# Antibody substitutions against a cystatin domain-containing protein

The target is a cystatin domain-containing protein from Valvatida.

Target sequence: MANTKGTPGGWSDPMPATPKIQGYADAVKPQVQEALGKDFAVYKAVLYIEQVVAGMNYKIKINVGGTNFIHVLLFVSLQGLVEFNQAWGGLKEDDPLEPPK

Starting antibody Fv, numbered sequentially along each chain: VH: QVQLVQSGAEVKKPGASVKVSCKASGYSLTDFFIHWVRQAPGQRLEWMGWIIAFNGVTKYSQKFQGRVTITRDTSASTAYMELSSLRSEDTAVYYCAGHSTKGYHRGGLEYWGQGTLVTVSS VL: DIQMTQSPSTLSASVGDRVTITCRASQSVFGALAWYQQKPGKAPKLLIYDASNLQSGVPSRFSGSGSGTEFTLTISSLQPDDFATYYCQQDFLFTYTFGQGTKVEIK

Co-folded model of the target and the binder:
């Protein structure tokens, strides 16, 4: 797999979600649902970007049913703790998965 | 092409310390996680720790915590591993190895140095 | 730490044989598993990352499979160049643990 272009500590290009990424998304699902005011019966990670810090930041594109998507930003600490940061709702499949500002 | 070039072989007495260097060429060191992995004669590969070269954050294996220190000098494009309180069982080949901080495939150690033999004898 | 156990420790095979090496983790590592080939006097070479992805430049006769706690490296048709020791390695929790290795001897 080729490395993405960019600066050290920058965000990666989008990659297909893996079982590990789904696991992180699942760990923060209660906080995502509270932040967006919705319960999601469908909650499937499809793409992610990552940033190496003192741990790992992830922003994940999640299908929440049909053509409806959300993005979730979370942090995984060096100790393996998964910490929710922010969610964006009301998105479509083609809304780009971009680094947070 | 990325190359990791390590310092030469060392002979040490028990109780001493050793510091092995690992110079990145072809790319900036700050593009990598740099790991240190050792292999005693006839034994398995043994992970010692890593450093994120651009920010200096480290993590050490529990076995080596307290004896190993991993550092880097970004201006010299060089990482270092220092192992203290050496014993005869520390005789091994010490490898530096790296993977990109910018890639899709964070799994696996893609680049390896040539290895540095450290011999600890009385 | 997550312990990695390989089997067998040594195997002998003929050119053309299908070779299978297994790796077991003491707890789930999901797909965070790599395979390496090491020849005497040389540094290890990455073959497979994330359980099943073939590293660039590695022959397609090598493949990896598995998830969770059980993983397999397969060489579909063993070649003379494949004489080596093979290691699995997990990288799930920012720690890196190697199996004890499997030496493949070509008859």
């Amino acid at each position: 797999m080729a490395n993405t272009k960019g600066t050290p500590g920058g965000w990666s290009d989008p990659m297909p979600a893996t079982p590990k990424i789904q696991g992180y998304a699942d760990a923060v699902k209660p906080q995502v649902q509270e932040a967006l005011g919705k319960d999601f019966a469908v909650y499937k990670a499809v793409l992610y970007i990552e940033q190496v810090v003192a741990g790992m930041n992830y922003k994940i594109k999640i299908n929440v049913g049909g053509t409806n998507f959300i993005h979730v930003l979370l942090f995984v600490s060096l100790q393996g703790l998964v910490e929710f940061n922010q969610a964006w709702g009301g998105l479509k499949e083609d809304d780009p998965l971009e680094p947070p500002k | 092409q990325v190359q990791l070039v390590q310092s030469g072989a060392e002979v040490k007495k028990p109780g001493a310390s050793v510091k092995v260097s690992c110079k990145a060429s072809g790319y900036s060191l700050t593009d990598f996680f740099i790991h240190w992995v050792r292999q005693a004669p006839g034994q398995r590969l043994e992970w010692m720790g890593w450093i994120i070269a651009f920010n200096g954050v480290t993590k050490y294996s529990q076995k080596f915590q307290g004896r190993v220190t991993i550092t880097r000098d970004t201006s010299a494009s060089t990482a270092y591993m220092e192992l203290s309180s050496l014993r005869s069982e520390d005789t091994a080949v010490y490898y530096c190895a790296g993977h990109s901080t910018k890639g899709y495939h964070r799994g696996g150690l893609e680049y390896w140095g040539q290895g540095t033999l450290v011999t600890v004898s009385s | 730490d997550i312990q990695m156990t390989q089997s067998p420790s040594t195997l002998s095979a003929s050119v053309g044989d299908r070779v299978t090496i297994t790796c077991r983790a003491s707890q789930s590592v999901f797909g965070a598993l790599a395979w390496y080939q090491q020849k005497p006097g040389k540094a290890p070479k990455l073959l497979i990352y994330d359980a099943s992805n073939l590293q660039s430049g590695v022959p397609s006769r090598f493949s990896g499979s598995g998830s969770g706690t059980e993983f397999t490296l397969t060489i579909s048709s063993l070649q003379p160049d494949d004489f080596a020791t093979y290691y699995c390695q997990q990288d799930f929790l920012f720690t890196y643990t190697f199996g004890q290795g499997t030496k493949v001897e070509i008859k």

All structures and binding effects here are predicted by computation, not measured.

## 1. VL F92V

Would the VL F92V mutant be preferred over the starting design? No, the start is predicted to bind better. Phe92, in CDR-L3, rests against the target's Lys20, and with valine no reliable pose emerges. The shorter side chain may offer too little surface to the lysine's hydrocarbon stem.

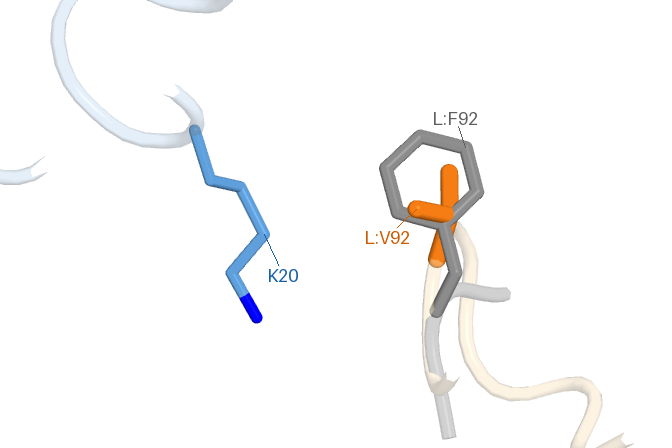
VL F92V beside Lys20, with the old side chain gray, the new one orange and the target blue. Dashes in these pictures mark polar contacts in a single prediction; the text goes by what most predictions agree on, which may be fewer bonds.

## 2. VH R106D

Would VH R106D be a gain or a loss? Neither, by prediction. Arg106, in CDR-H3, has no stable contact, whereas aspartate forms a salt bridge with the target's Lys20. VL Asp91 and Ala32 also engage that lysine, and VH Phe33 reaches the target's Met56. Why these additions bring no benefit is unclear, and Arg106 stays.

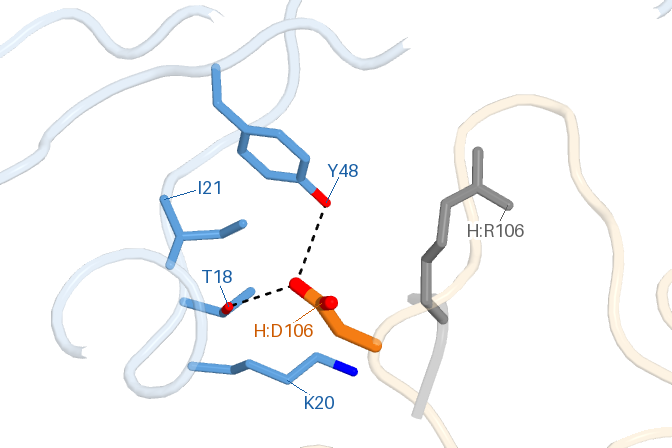
VH R106D with target Thr18, Lys20, Ile21 and Tyr48, the old binder superimposed on the new pose.

## 3. VH Y104G and Y111D

If we introduce VH Y104G and Y111D, does predicted binding go down? No, it holds steady. Tyr104 only grazes the target's Tyr48, and glycine brushes Ser12, Met15 and Glu50 instead. Position 111 makes no lasting contact either way. These CDR-H3 rings seem to contribute little here, and neither substitution is kept.

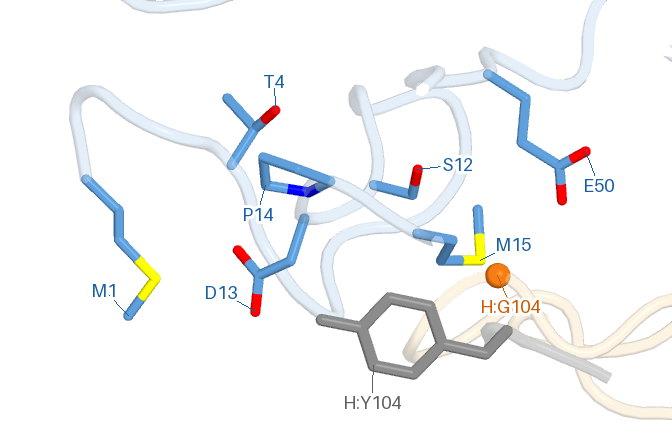
VH Y104G near target residues including Ser12, Met15 and Glu50.

## 4. VH K59L and Y104S

What should we expect from VH K59L with Y104S? Binding is likely comparable to the start. In CDR-H2, leucine loses Lys59's faint contact with the target's Leu78. Ser104 skims the target's Met15 in place of Tyr48, and VH Thr101 gains packing on its Val52. These look like exchanges of marginal contacts, and we keep the starting design.

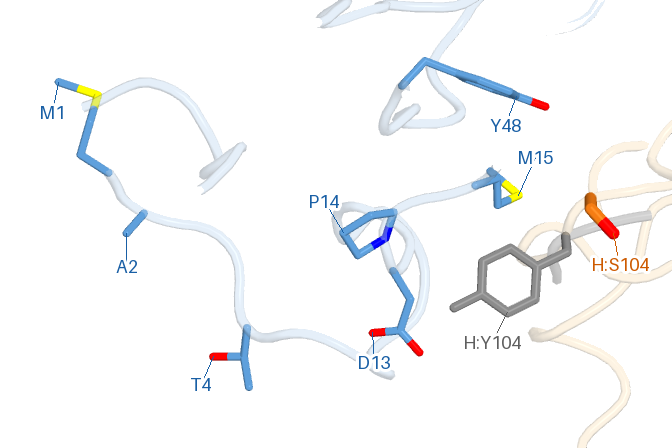
VH Y104S near target residues including Met15 and Tyr48.

## 5. VH G103V and VL F94R

Does VH G103V with VL F94R hurt or help? It hurts predicted binding badly, leaving no dependable pose. Phe94, in CDR-L3, lies against the target's Gly55, Met56, Val76 and Leu78, a nonpolar patch ill suited to arginine's charge. Gly103 merely grazes the target's Glu50, but valine could restrict CDR-H3's backbone. Either substitution could be responsible.

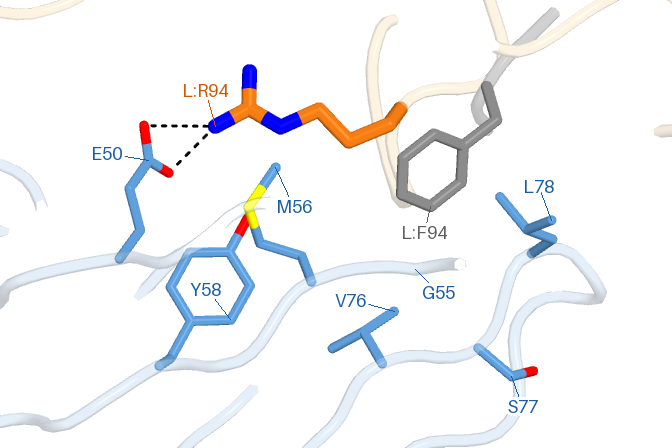
VL F94R among target residues including Gly55, Met56, Val76 and Leu78.

## 6. VH F33Y and K102T

Would a mutant with VH F33Y and K102T be preferred over the start? Yes, it is predicted to bind better. Position 33, in CDR-H1, packs against the target's Val52 with either ring. In CDR-H3, Lys102 contacts the target's Gly6, while threonine meets Pro8. A short, neutral residue may suit this lysine-bearing target loop, but we cannot divide the credit. Both substitutions enter the best design so far.

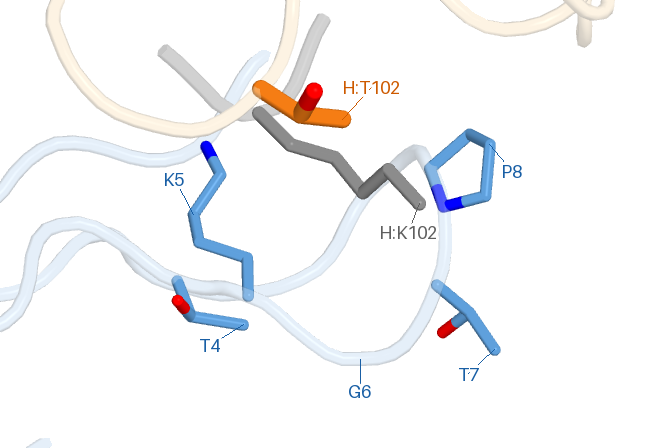
VH K102T beside the target loop from Thr4 to Pro8.

## 7. VH G103S

Would VH G103S be a gain or a loss? A large predicted loss, with no trustworthy pose. Gly103 only brushes the target's Ser12 and Met15, so lost contacts hardly explain it. The loop may need glycine's backbone freedom or small size, which would also fit the earlier valine result.

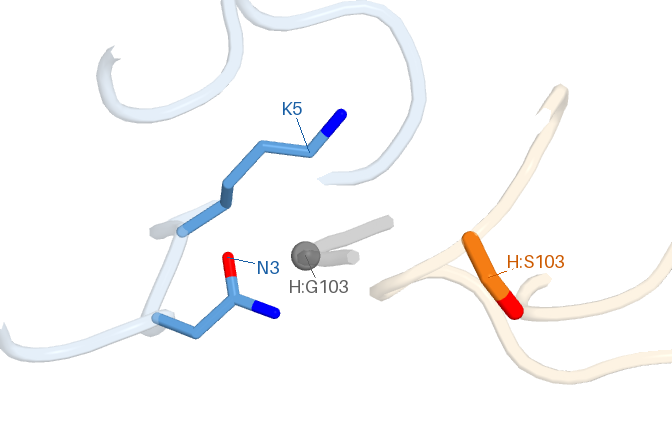
VH G103S superimposed on the earlier design's pose, with target Asn3 and Lys5.

## 8. VL A32E

If we introduce VL A32E, does predicted binding go down? No, it rises sharply. Ala32, in CDR-L1, scarcely reaches the target's Lys20. Glutamate both packs against it and forms a salt bridge, so its length and charge probably work together. VH Asp106 bridged the same lysine without benefit, suggesting that placement matters. Glu32 joins the best design so far.

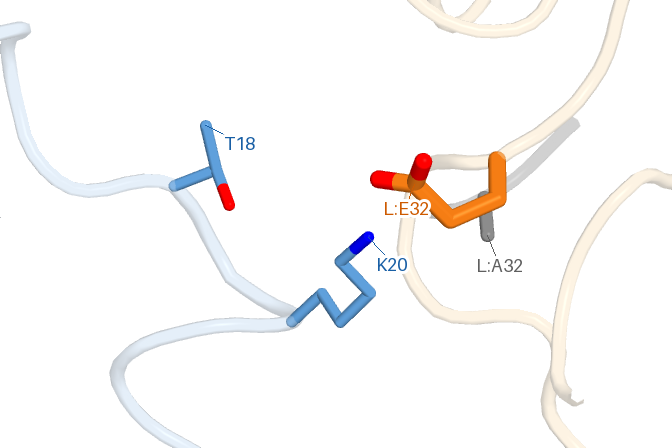
VL A32E with target Thr18 and Lys20.

## 9. VH F54I

What should we expect from VH F54I? Binding is likely much weaker than in the best design so far. Phe54, in CDR-H2, spans the target's Pro8, Gly9 and Val52. Isoleucine keeps only Pro8, and VH Thr102 loses the contact it now has with the target's Gly6. A branched side chain apparently cannot replace the flat ring.

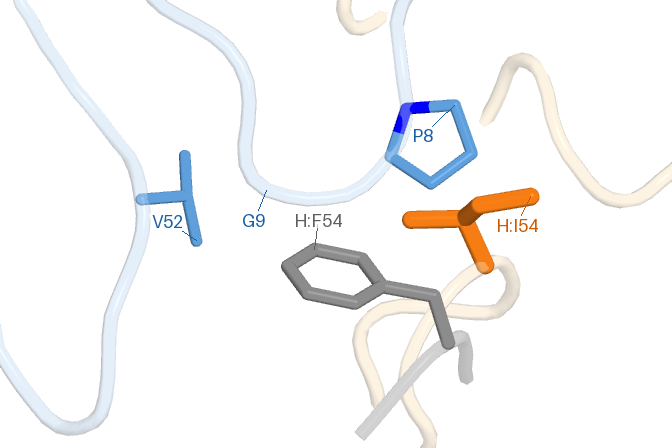
VH F54I with target Pro8, Gly9 and Val52.

## 10. VH Y33V

Does VH Y33V hurt or help? It is predicted to hurt. In the best design so far, Tyr33 touches the target's Val52 and Met56 only lightly, and valine holds no contact at all. The ring may fill useful space or support neighboring loops, though such faint contacts leave the reason uncertain.

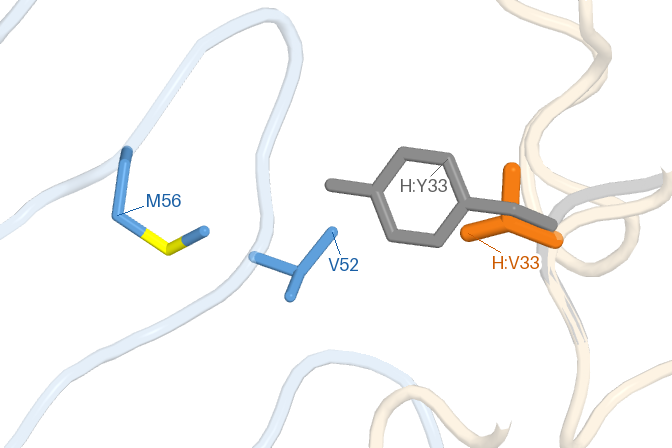
VH Y33V with target Val52 and Met56.

## 11. VH F54L and N55I

Would a mutant with VH F54L and N55I be preferred? No, the best design so far is predicted to bind far better. Ile55 packs against the target's Val53, which asparagine only grazed, but Leu54 retains just a trace of contact with Gly9. VH Thr102 also loses the target's Gly6, and VL Phe94 its Val76. The missing ring is the likelier cause, although the pair does not isolate it.

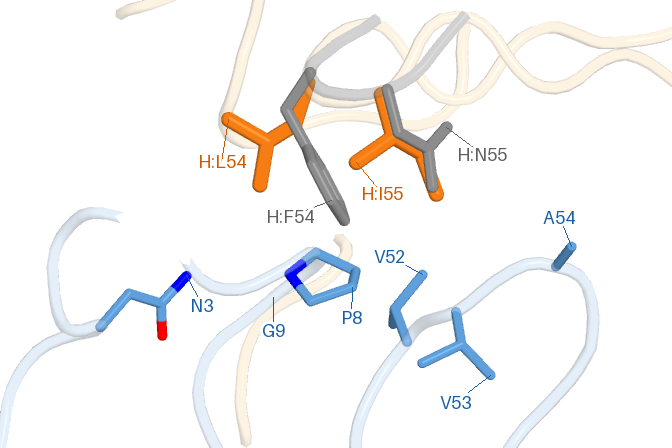
VH F54L and N55I near target residues including Pro8, Gly9, Val52 and Val53.

## 12. VH F54Y

Would VH F54Y be a gain or a loss? A predicted loss, though milder than with isoleucine. Tyrosine keeps the target's Pro8 and Gly9 but trades packing on Val52 for a hydrogen bond to its backbone. That bond may not repay the lost packing and the cost of stripping water from the hydroxyl.

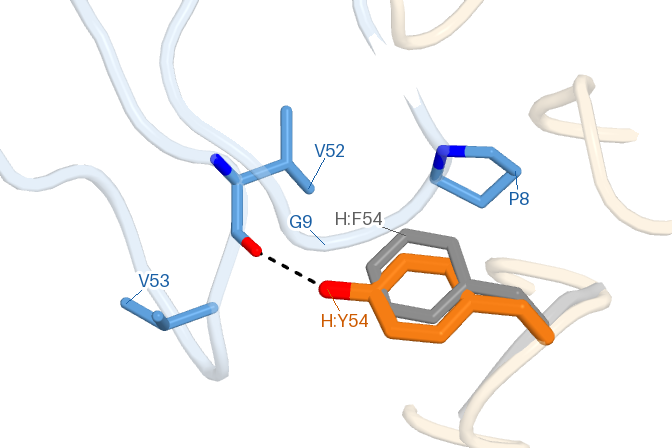
VH F54Y with target Pro8, Gly9, Val52 and Val53.

## 13. VH F54I and VL E32N

If we combine VH F54I with VL E32N, does predicted binding go down? Yes, steeply, and no convincing pose remains. Isoleucine removes the ring that covers the target's Pro8, Gly9 and Val52, while neutral asparagine cannot form Glu32's salt bridge with Lys20. F54I alone already fares much worse, so asparagine's share is unknown.

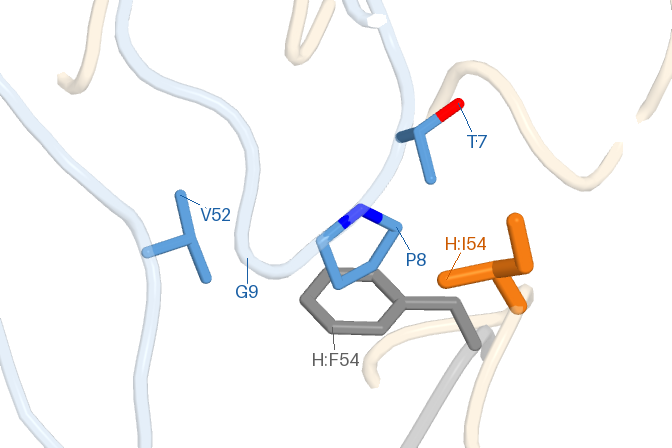
VH F54I with target Thr7, Pro8, Gly9 and Val52.

## 14. VL F30S

What should we expect from VL F30S? Binding is likely impaired. Phe30, in CDR-L1, lies along the target's helix at Pro19, Lys20 and Gly23. Serine still packs on Lys20 and hydrogen-bonds to its backbone, but gives up the other two residues. Broad coverage seems worth more here than one polar bond.

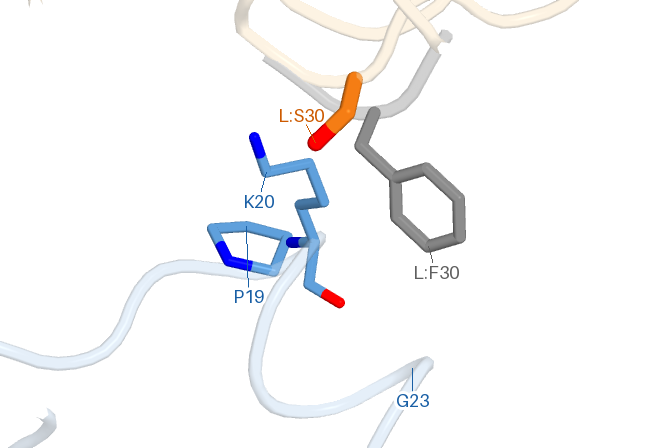
VL F30S with target Pro19, Lys20 and Gly23.

## 15. VH F54L and T102S

Does VH F54L with T102S hurt or help? It hurts predicted binding greatly. Leu54 only skims the target's Pro8 and Gly9 and misses Val52. Ser102, lacking threonine's methyl, gives up packing on the target's Lys5 and Gly6 and just brushes Thr4. Both loosen contact with the same target loop, and their effects cannot be separated.

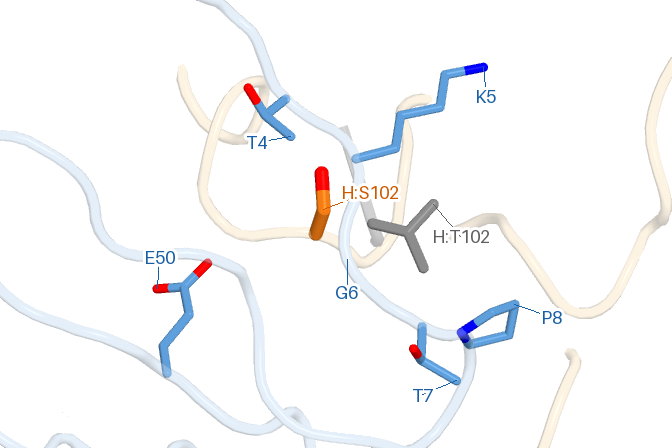
VH T102S near target residues including Thr4, Lys5 and Gly6.

## What this target wants

The best design overall is mutant 8, carrying VH F33Y, VH K102T and VL A32E. It has a confidently modelled interface and is predicted to bind far better than the start.

Final sequence: VH: QVQLVQSGAEVKKPGASVKVSCKASGYSLTDFYIHWVRQAPGQRLEWMGWIIAFNGVTKYSQKFQGRVTITRDTSASTAYMELSSLRSEDTAVYYCAGHSTTGYHRGGLEYWGQGTLVTVSS VL: DIQMTQSPSTLSASVGDRVTITCRASQSVFGELAWYQQKPGKAPKLLIYDASNLQSGVPSRFSGSGSGTEFTLTISSLQPDDFATYYCQQDFLFTYTFGQGTKVEIK

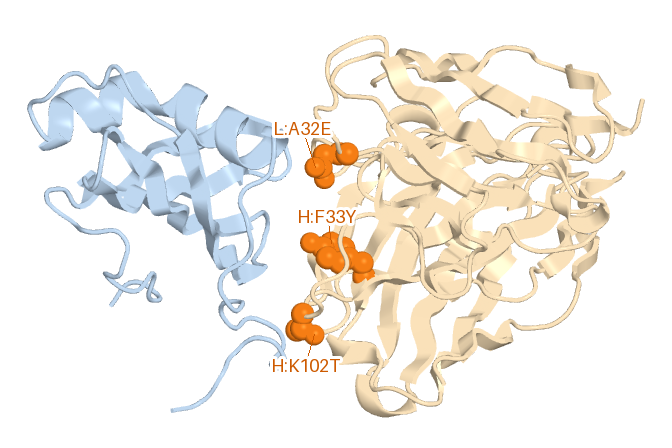
The final complex, with the target pale blue, the binder pale orange and the substituted side chains as orange spheres.

Around the target's Lys20, the predictions favor an acidic partner, VL Glu32, flanked by the rings of VL Phe30 and Phe92. Across the target's Pro8, Gly9 and Val52, they favor VH Phe54 over every replacement tried. They also favor glycine at VH 103 and a ring at VH 33, with Tyr33 and Thr102 supported as a pair.

VL Phe94 covers the target's nonpolar patch around Met56, Val76 and Leu78, although it was never changed alone. VH Trp50, Ile52 and Val57 add untested hydrophobic packing on the target's Leu78, Val52 and Ala54. VH Lys59, Tyr104 and Arg106 make contacts in the final model, including a salt bridge from Arg106 to the target's Glu50, but tolerated substitution in the starting design.

The predictions argue against shrinking the contacting rings, adding a side chain at VH 103, or trading broad packing for a single hydrogen bond.